The target was the tRNA/rRNA methyltransferase SpoU from the Patescibacteria group, possibly a single domain of the full protein.

Target sequence: MNKNNKLKVLILPNIRSAINVGAIFRTADALGIDMVYLVGVTPRPTDKFGRIQKDIKKSALGAEEFVKWEYKEKLLPLLNKLRKDNYFIVAIEQGKNSKDYRKIKIKEKTAFILGEEVYGIKENILDKCDAIAEIPMHGKKESLNVSVACGVALFRMMYL

Starting minibinder, 63 residues: SESGLSPKDQRLMARLISIFMQGGRSFRAFAAGDISEDELDRRIIQGADDAIATLRAMFEELQ

Predicted complex (target, then binder):
């Protein structure tokens, strides 16, 4: 059983919508994500006083109880720790040094970073990633949001 | 490239992409004031339902 000690973690920095976080938990559960890190202002299923975030509960339909999660105040210390623990760090973002997500080969221990809904992922964070995966958009210049990156990119990179 | 996928897998990936692109349009509509927060939330939840069904079908194709 321990021969496939493959760990896939998802990092959600500064996601604004609690409903979106709950939807992402459902996708993470379906993909077999081992841990979700909720960073900064990202809403969490329960706050530090144990109070339930009702919008996450509404949209997650219980997935937040099956997928392990942790809150982290700051992103960079988390990334430094994951790198020391041999995680391959992949940002899902369009940008200067991004590559087609279909061409990125991930490793057994991989951390995926999804950007916040409006501004994506800051350049200084991208500089700390081992890969920057983009979803190529055919015929349109409209940006993708974080929920597209989660379902589309992660399924392809993890299973195909 | 999509050349490594069966026609069924290609259709399922296209459906998954369409579901998540609609999610992006919903966020932009909300930011523009064109739909309410309740309507945005409803669309996010519906999109999640559709995406999960699609992912389950894709996992069946892997087996």
């Amino acid at each position: 059983m321990n021969k496939n000690n493959k760990l896939k973690v998802l990092i959600l920095p500064n996601i604004r919508s609690a409903i979106n976080v709950g939807a992402i938990f459902r996708t993470a559960d379906a993909l077999g994500i081992d841990m979700v890190y909720l960073v900064g202002v990202t809403p969490r299923p329960t706050d530090k006083f144990g109070r339930i975030q009702k919008d996450i509960k509404k949209s997650a339909l219980g997935a937040e109880e099956f997928v392990k999660w942790e809150y982290k105040e700051k992103l960079l210390p988390l990334l430094n720790k994951l790198r020391k623990d041999n995680y391959f760090i992949v940002a899902i973002e369009q940008g200067k040094n991004s590559k087609d997500y279909r061409k990125i080969k991930i490793k057994e221990k991989t951390a995926f970073i999804l950007g916040e809904e409006v501004y994506g992922i800051k350049e200084n964070i991208l500089d700390k990633c081992d890969a920057i995966a983009e979803i190529p958009m055919h015929g349109k210049k409209e940006s993708l949001n974080v929920s597209v990156a989660c379902g589309v990119a992660l399924f392809r990179m993890m299973y195909l | 490239s999509e050349s490594g996928l069966s026609p069924k897998d290609q259709r399922l990936m296209a459906r998954l992409i369409s579901i998540f692109m609609q999610g992006g349009r919903s966020f932009r509509a909300f930011a523009a004031g064109d739909i309410s927060e309740d309507e945005l939330d409803r669309r996010i939840i519906q999109g999640a339902d559709d995406a999960i069904a699609t992912l389950r079908a894709m996992f069946e194709e892997l087996q």

The site combined a largely nonpolar helical face (V148, V152, F155), an adjoining loop (M137 to N145) and a neighboring surface around I19 and R26. The binder's first helix lay along the loop and the nonpolar face, while its second ran from target I19 past R26 to F155. None of these binders was made or assayed, so all structures and binding effects are predictions.

Following A48Y, the binder was predicted to bind the target more weakly. A48, in the second helix, had rested against target R26, and with tyrosine there the binder could not be placed reliably. The ring probably needed more room than this position offered. The starting design remained the template, the best design so far and the basis for the next mutation.

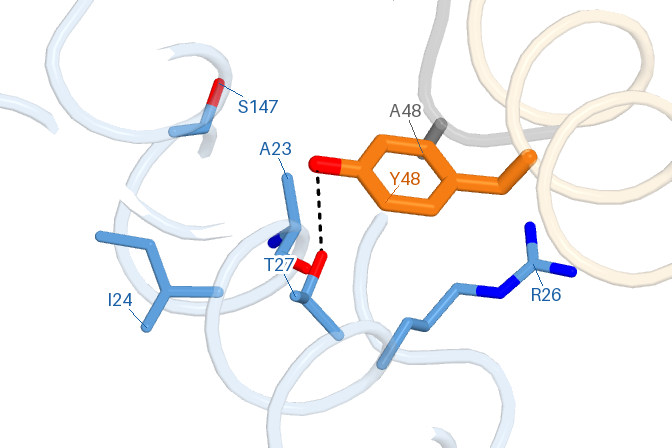
Binder mutation A48Y near target A23, R26 and T27, with the old side chain gray, the new one orange and target residues blue. Each close-up shows one of several predicted models, with close polar atoms joined by dashes; the discussion ignores those that don't recur across predictions.

L55T was a probable impairment to computed binding. L55, further along the second helix, had lain against target F155, whereas the threonine variant gave no dependable complex. A shorter, polar side chain would cover that aromatic ring less well, and threonine is also a poorer helix former.

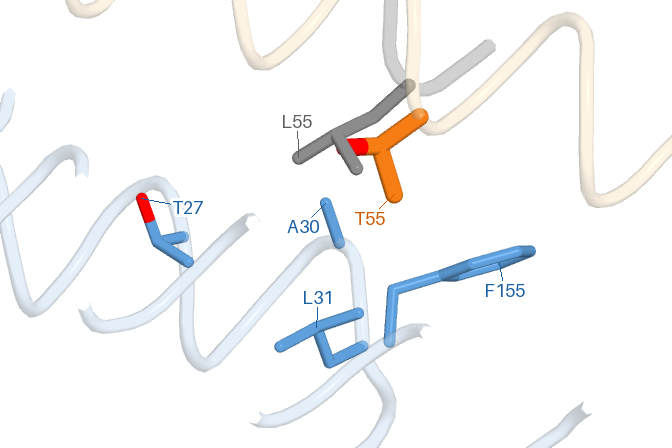
L55T beside target T27, A30, L31 and F155.

Carrying A48W, the modelled complex appeared less stable than the template. Where alanine had fitted against target R26, tryptophan left the binding geometry uncertain. Together with the tyrosine result, this suggested that the second helix passed too close to the target here to admit an aromatic ring.

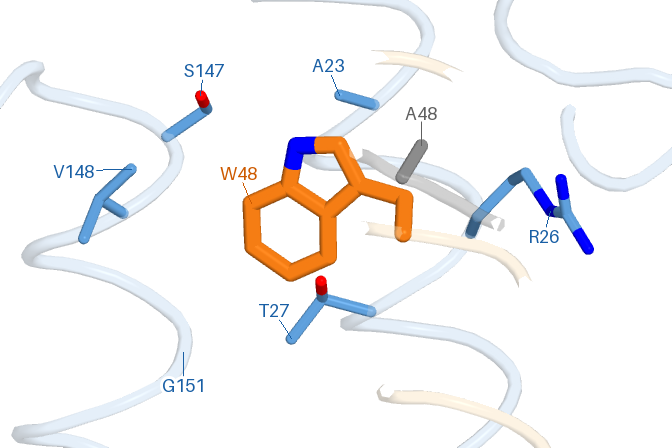
A48W among target A23, R26, T27, S147, V148 and G151.

For S1Q, the predicted binding verdict was neutral. Neither residue at the binder's N-terminus kept a lasting contact with the target. Elsewhere, binder F20 and F27 came against target N145 and binder A48 left target R26, with no evident net effect. The mutation was not kept.

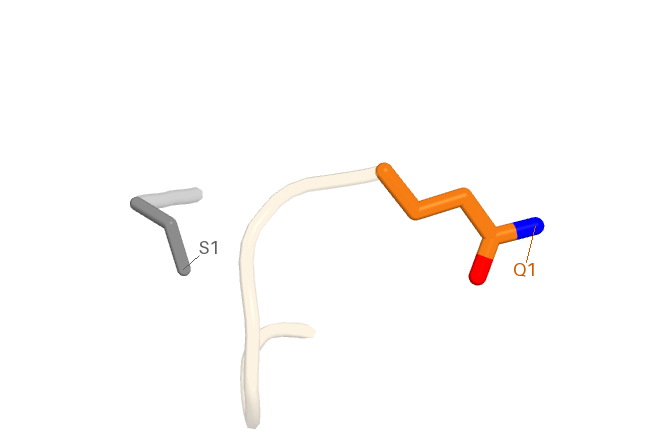
S1Q with the old binder laid onto the new pose and no target residue near enough to draw.

The model suggested that F59V left affinity for the target lower than before. F59, near the end of the second helix, had nestled among target L31, F155 and Y159. No trustworthy arrangement emerged with valine, which was probably too short to reach into that hydrophobic cluster.

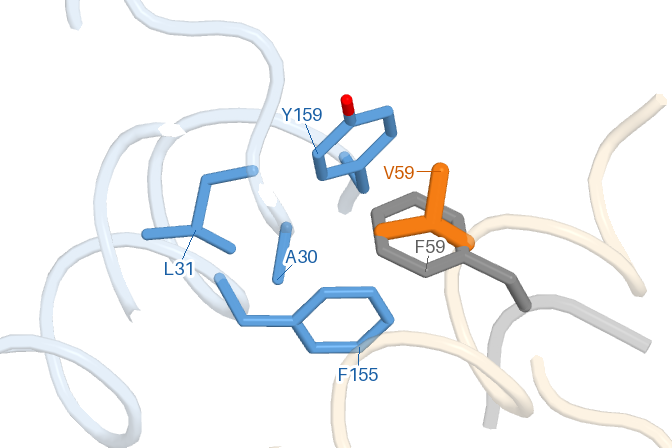
F59V facing target A30, L31, F155 and Y159.

In the M21I variant, the binder's predicted hold on the target was essentially unchanged. M21, in the first helix, had touched target M137, while isoleucine found no consistent partner. Binder I17 and A48 also lost contacts, but binder F27 reached target N145 and binder F59 reached target A30. These shifts may have offset one another, and the template kept methionine.

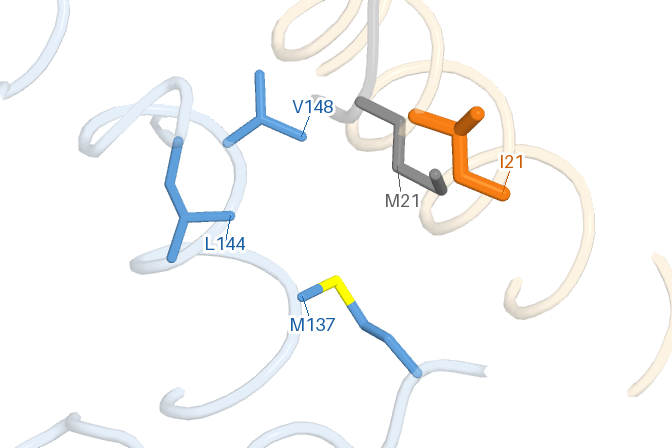
M21I near target M137, L144 and V148.

Following D41V, the binder was expected to bind more weakly. D41, early in the second helix, had leaned on target I19, and the variant had no well-defined bound position. Valine might seem the better partner for isoleucine, so that contact did not explain the result.

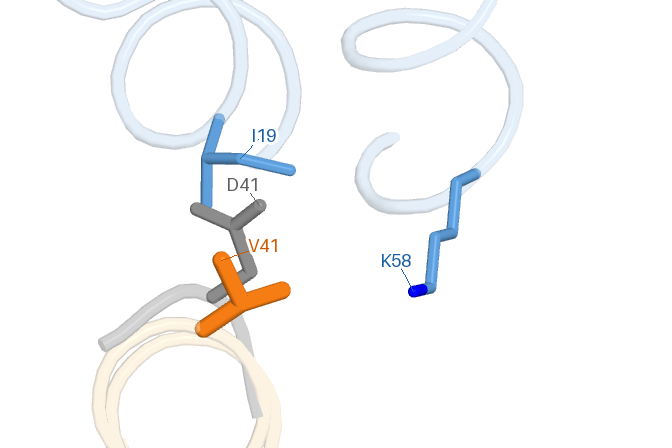
D41V next to target I19 and K58.

A48R was a probable impairment to predicted binding, and a large one. Alanine's contact with target R26 gave way to a complex that could not be modelled with confidence. Arginine presumably shared the crowding problem of tyrosine and tryptophan while also bringing a positive charge beside the target's own arginine.

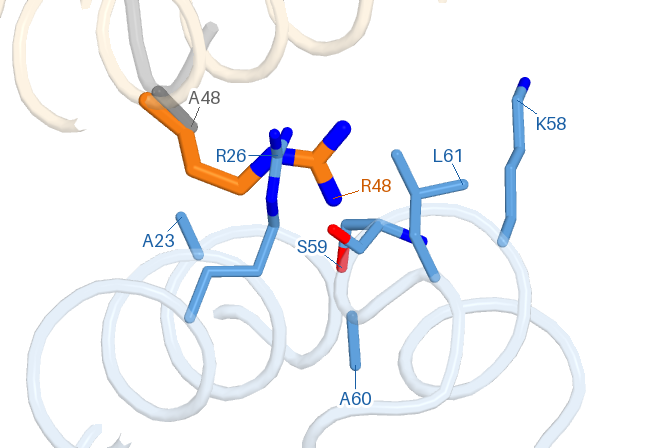
A48R, with the variant laid onto the earlier design's pose, near target A23, R26, K58, S59 and L61.

Carrying F27E, the computed complex appeared far more stable than the template. F27, in the first helix, had set its ring against target E117. Glutamate instead lightly brushed target N20, S143, L144 and N145, while binder I17 and A48 lost their contacts with target V152 and R26. A carboxylate plausibly suited this pocket of amide and hydroxyl groups better than a nonpolar ring, although such faint contacts did not account for the size of the gain. This design became the template.

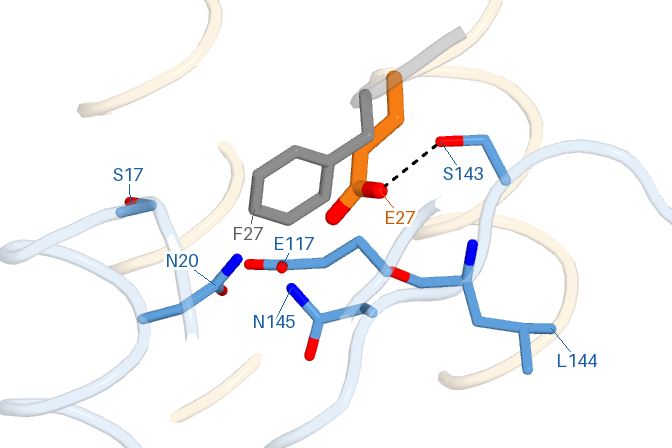
F27E among target N20, E117, S143, L144 and N145.

Looking at S1D, the computed verdict on binding was neutral. Aspartate, like serine and glutamine, formed no persistent contact, although binder L55 newly touched target L31. The terminus seemed to lie outside the interface, and serine stayed.

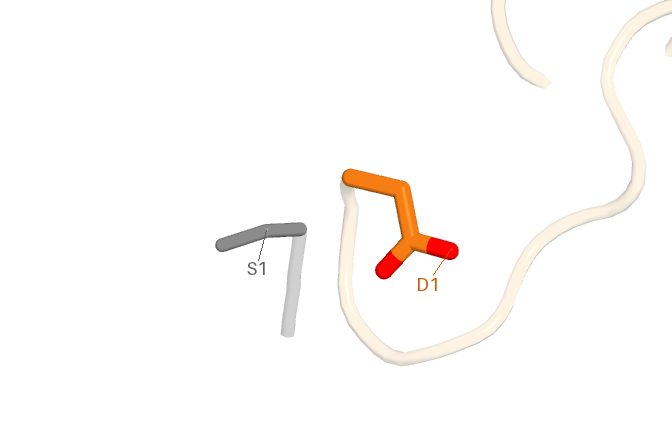
S1D, with no target residue close enough to be shown.

The model suggested that D9M left affinity higher than before. D9, early in the first helix, had lacked a regular partner, whereas methionine reached target F155 and L160. Binder I17 also regained target V152. A long, flexible, nonpolar side chain probably extended the hydrophobic interface to a patch that aspartate could not use. D9M joined F27E in the template.

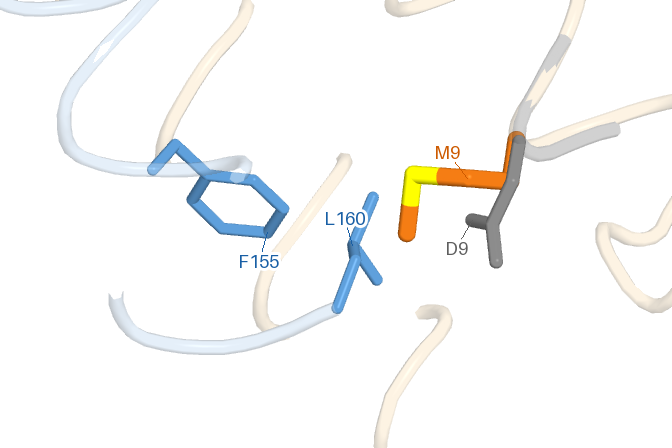
D9M alongside target F155 and L160.

In the F20A variant, the binder's modelled hold on the target was much stronger. In the template, F20 of the first helix had pressed against target M137, L144, V148 and A149. Alanine still touched L144 and V148, and its backbone now formed a hydrogen bond with the backbone of target N145. Nearby, binder M21 and E27 settled against target L144 and N145, respectively, and binder R28 gained a hydrogen bond to target S143. Removing the ring apparently let the helix seat more closely against the loop. F20A was carried forward with the other two mutations.

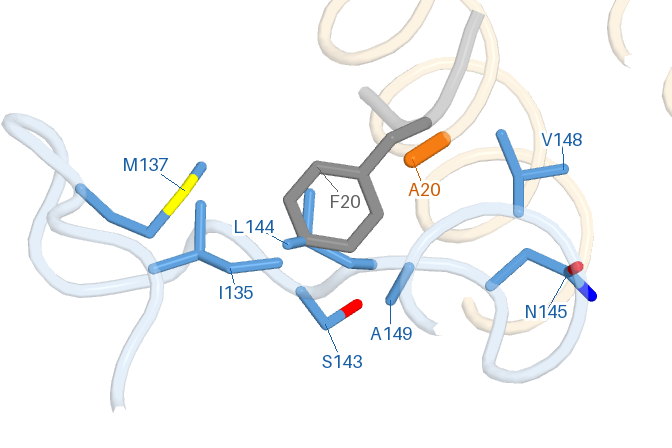
F20A surrounded by target M137, S143, L144, N145, V148 and A149.

Following M21L, the binder was predicted to bind about as strongly as before. Leucine preserved methionine's contacts with target E142 and L144 but lost target M137, and binder R25 formed a salt bridge with E142. As with isoleucine earlier, contact with M137 seemed dispensable at this position. The template was unchanged.

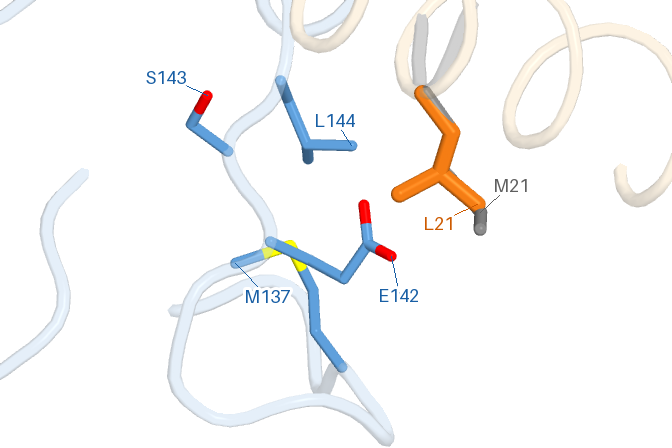
M21L beside target M137, E142, S143 and L144.

F59L was a probable wash for modelled binding. Leucine held on to target F155 and Y159 while giving up A30 and L31. Elsewhere, binder M13 reached target F155 and binder L55 reached target G151. Set beside the valine result, which came from an earlier template, this suggested that position 59 needed nonpolar reach more than an aromatic ring. Phenylalanine was retained.

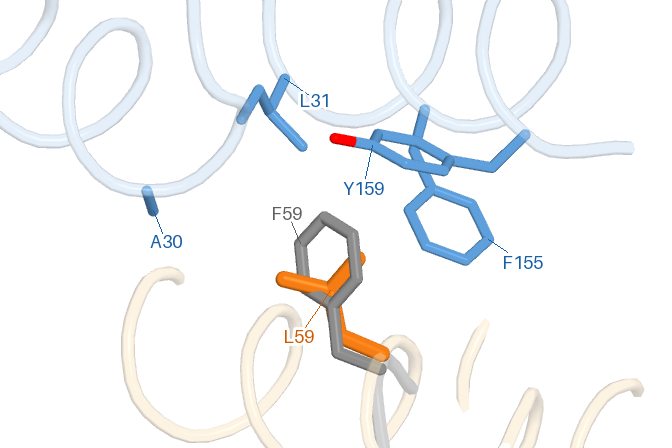
F59L facing target A30, L31, F155 and Y159.

Carrying I52E, the predicted complex appeared about as stable as the template. I52, in the second helix, had lain along target R26, and glutamate formed a salt bridge with the same residue. Binder L16, R25 and A48 gained contacts, while binder E27 no longer sat snugly against target N145. Arginine offers both an aliphatic stem and a charged tip, so the two ways of engaging it may have been of similar value. The mutation was not adopted.

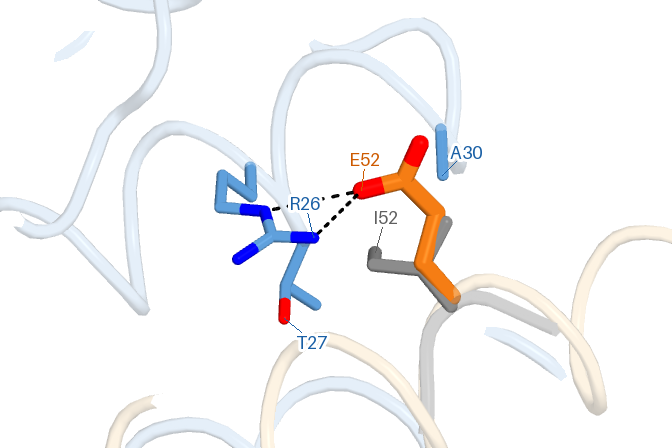
I52E near target R26, T27 and A30.

For R28E, the expected effect on binding was neutral. R28, in the first helix, had made hydrogen bonds to target S143 and the backbone of target K141, and glutamate kept only the S143 partner. Binder R25 paired with target E142, while binder E27 lost its close fit against target N145. The position seemed to tolerate either charge, perhaps helped by the new salt bridge. The template kept arginine.

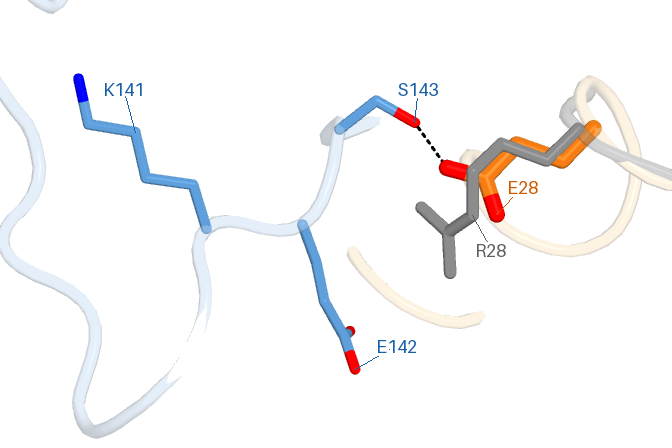
R28E next to target K141, E142 and S143.

The best design overall combined D9M, F20A and F27E, and its predicted binding ranked far above that of the starting design. Its interface was modelled with confidence, with binder E27 now hydrogen-bonded to target N20 and N145.

Final sequence: SESGLSPKMQRLMARLISIAMQGGRSERAFAAGDISEDELDRRIIQGADDAIATLRAMFEELQ

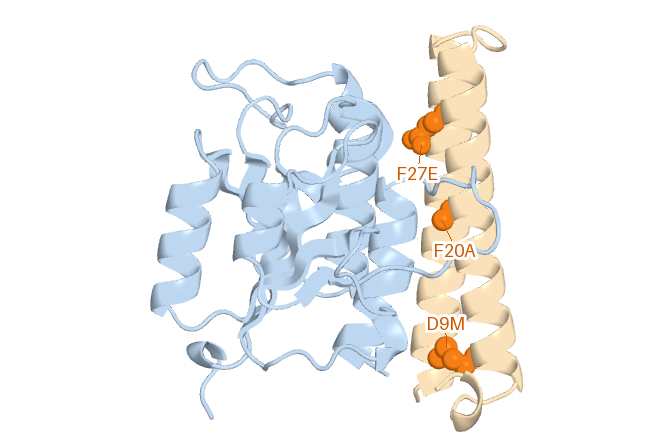
The whole final complex, with the target pale blue, the binder pale orange and the side chains changed by D9M, F20A and F27E as orange spheres.

Along the binder's first helix, the predictions favored a close, partly polar fit to the target loop. That meant a small residue at position 20, where alanine allowed a backbone hydrogen bond to target N145, and glutamate at 27, facing target N20 and N145. Phenylalanine was much less favorable at both. Around target F155, they favored substantial nonpolar side chains from both helices: methionine at 9, leucine at 55, and phenylalanine or leucine at 59. Binder position 48, beside target R26, did best as alanine, and position 41 preferred aspartate to valine for reasons that remained unclear.

Other binder positions were more permissive. Position 21 accepted methionine, isoleucine or leucine, 28 took either arginine or glutamate, 52 met target R26 through either nonpolar contact or a salt bridge, and the first residue made little difference. The changes the predictions argued against were bulk at 48, especially with a positive charge, and short, beta-branched replacements at 55 or 59.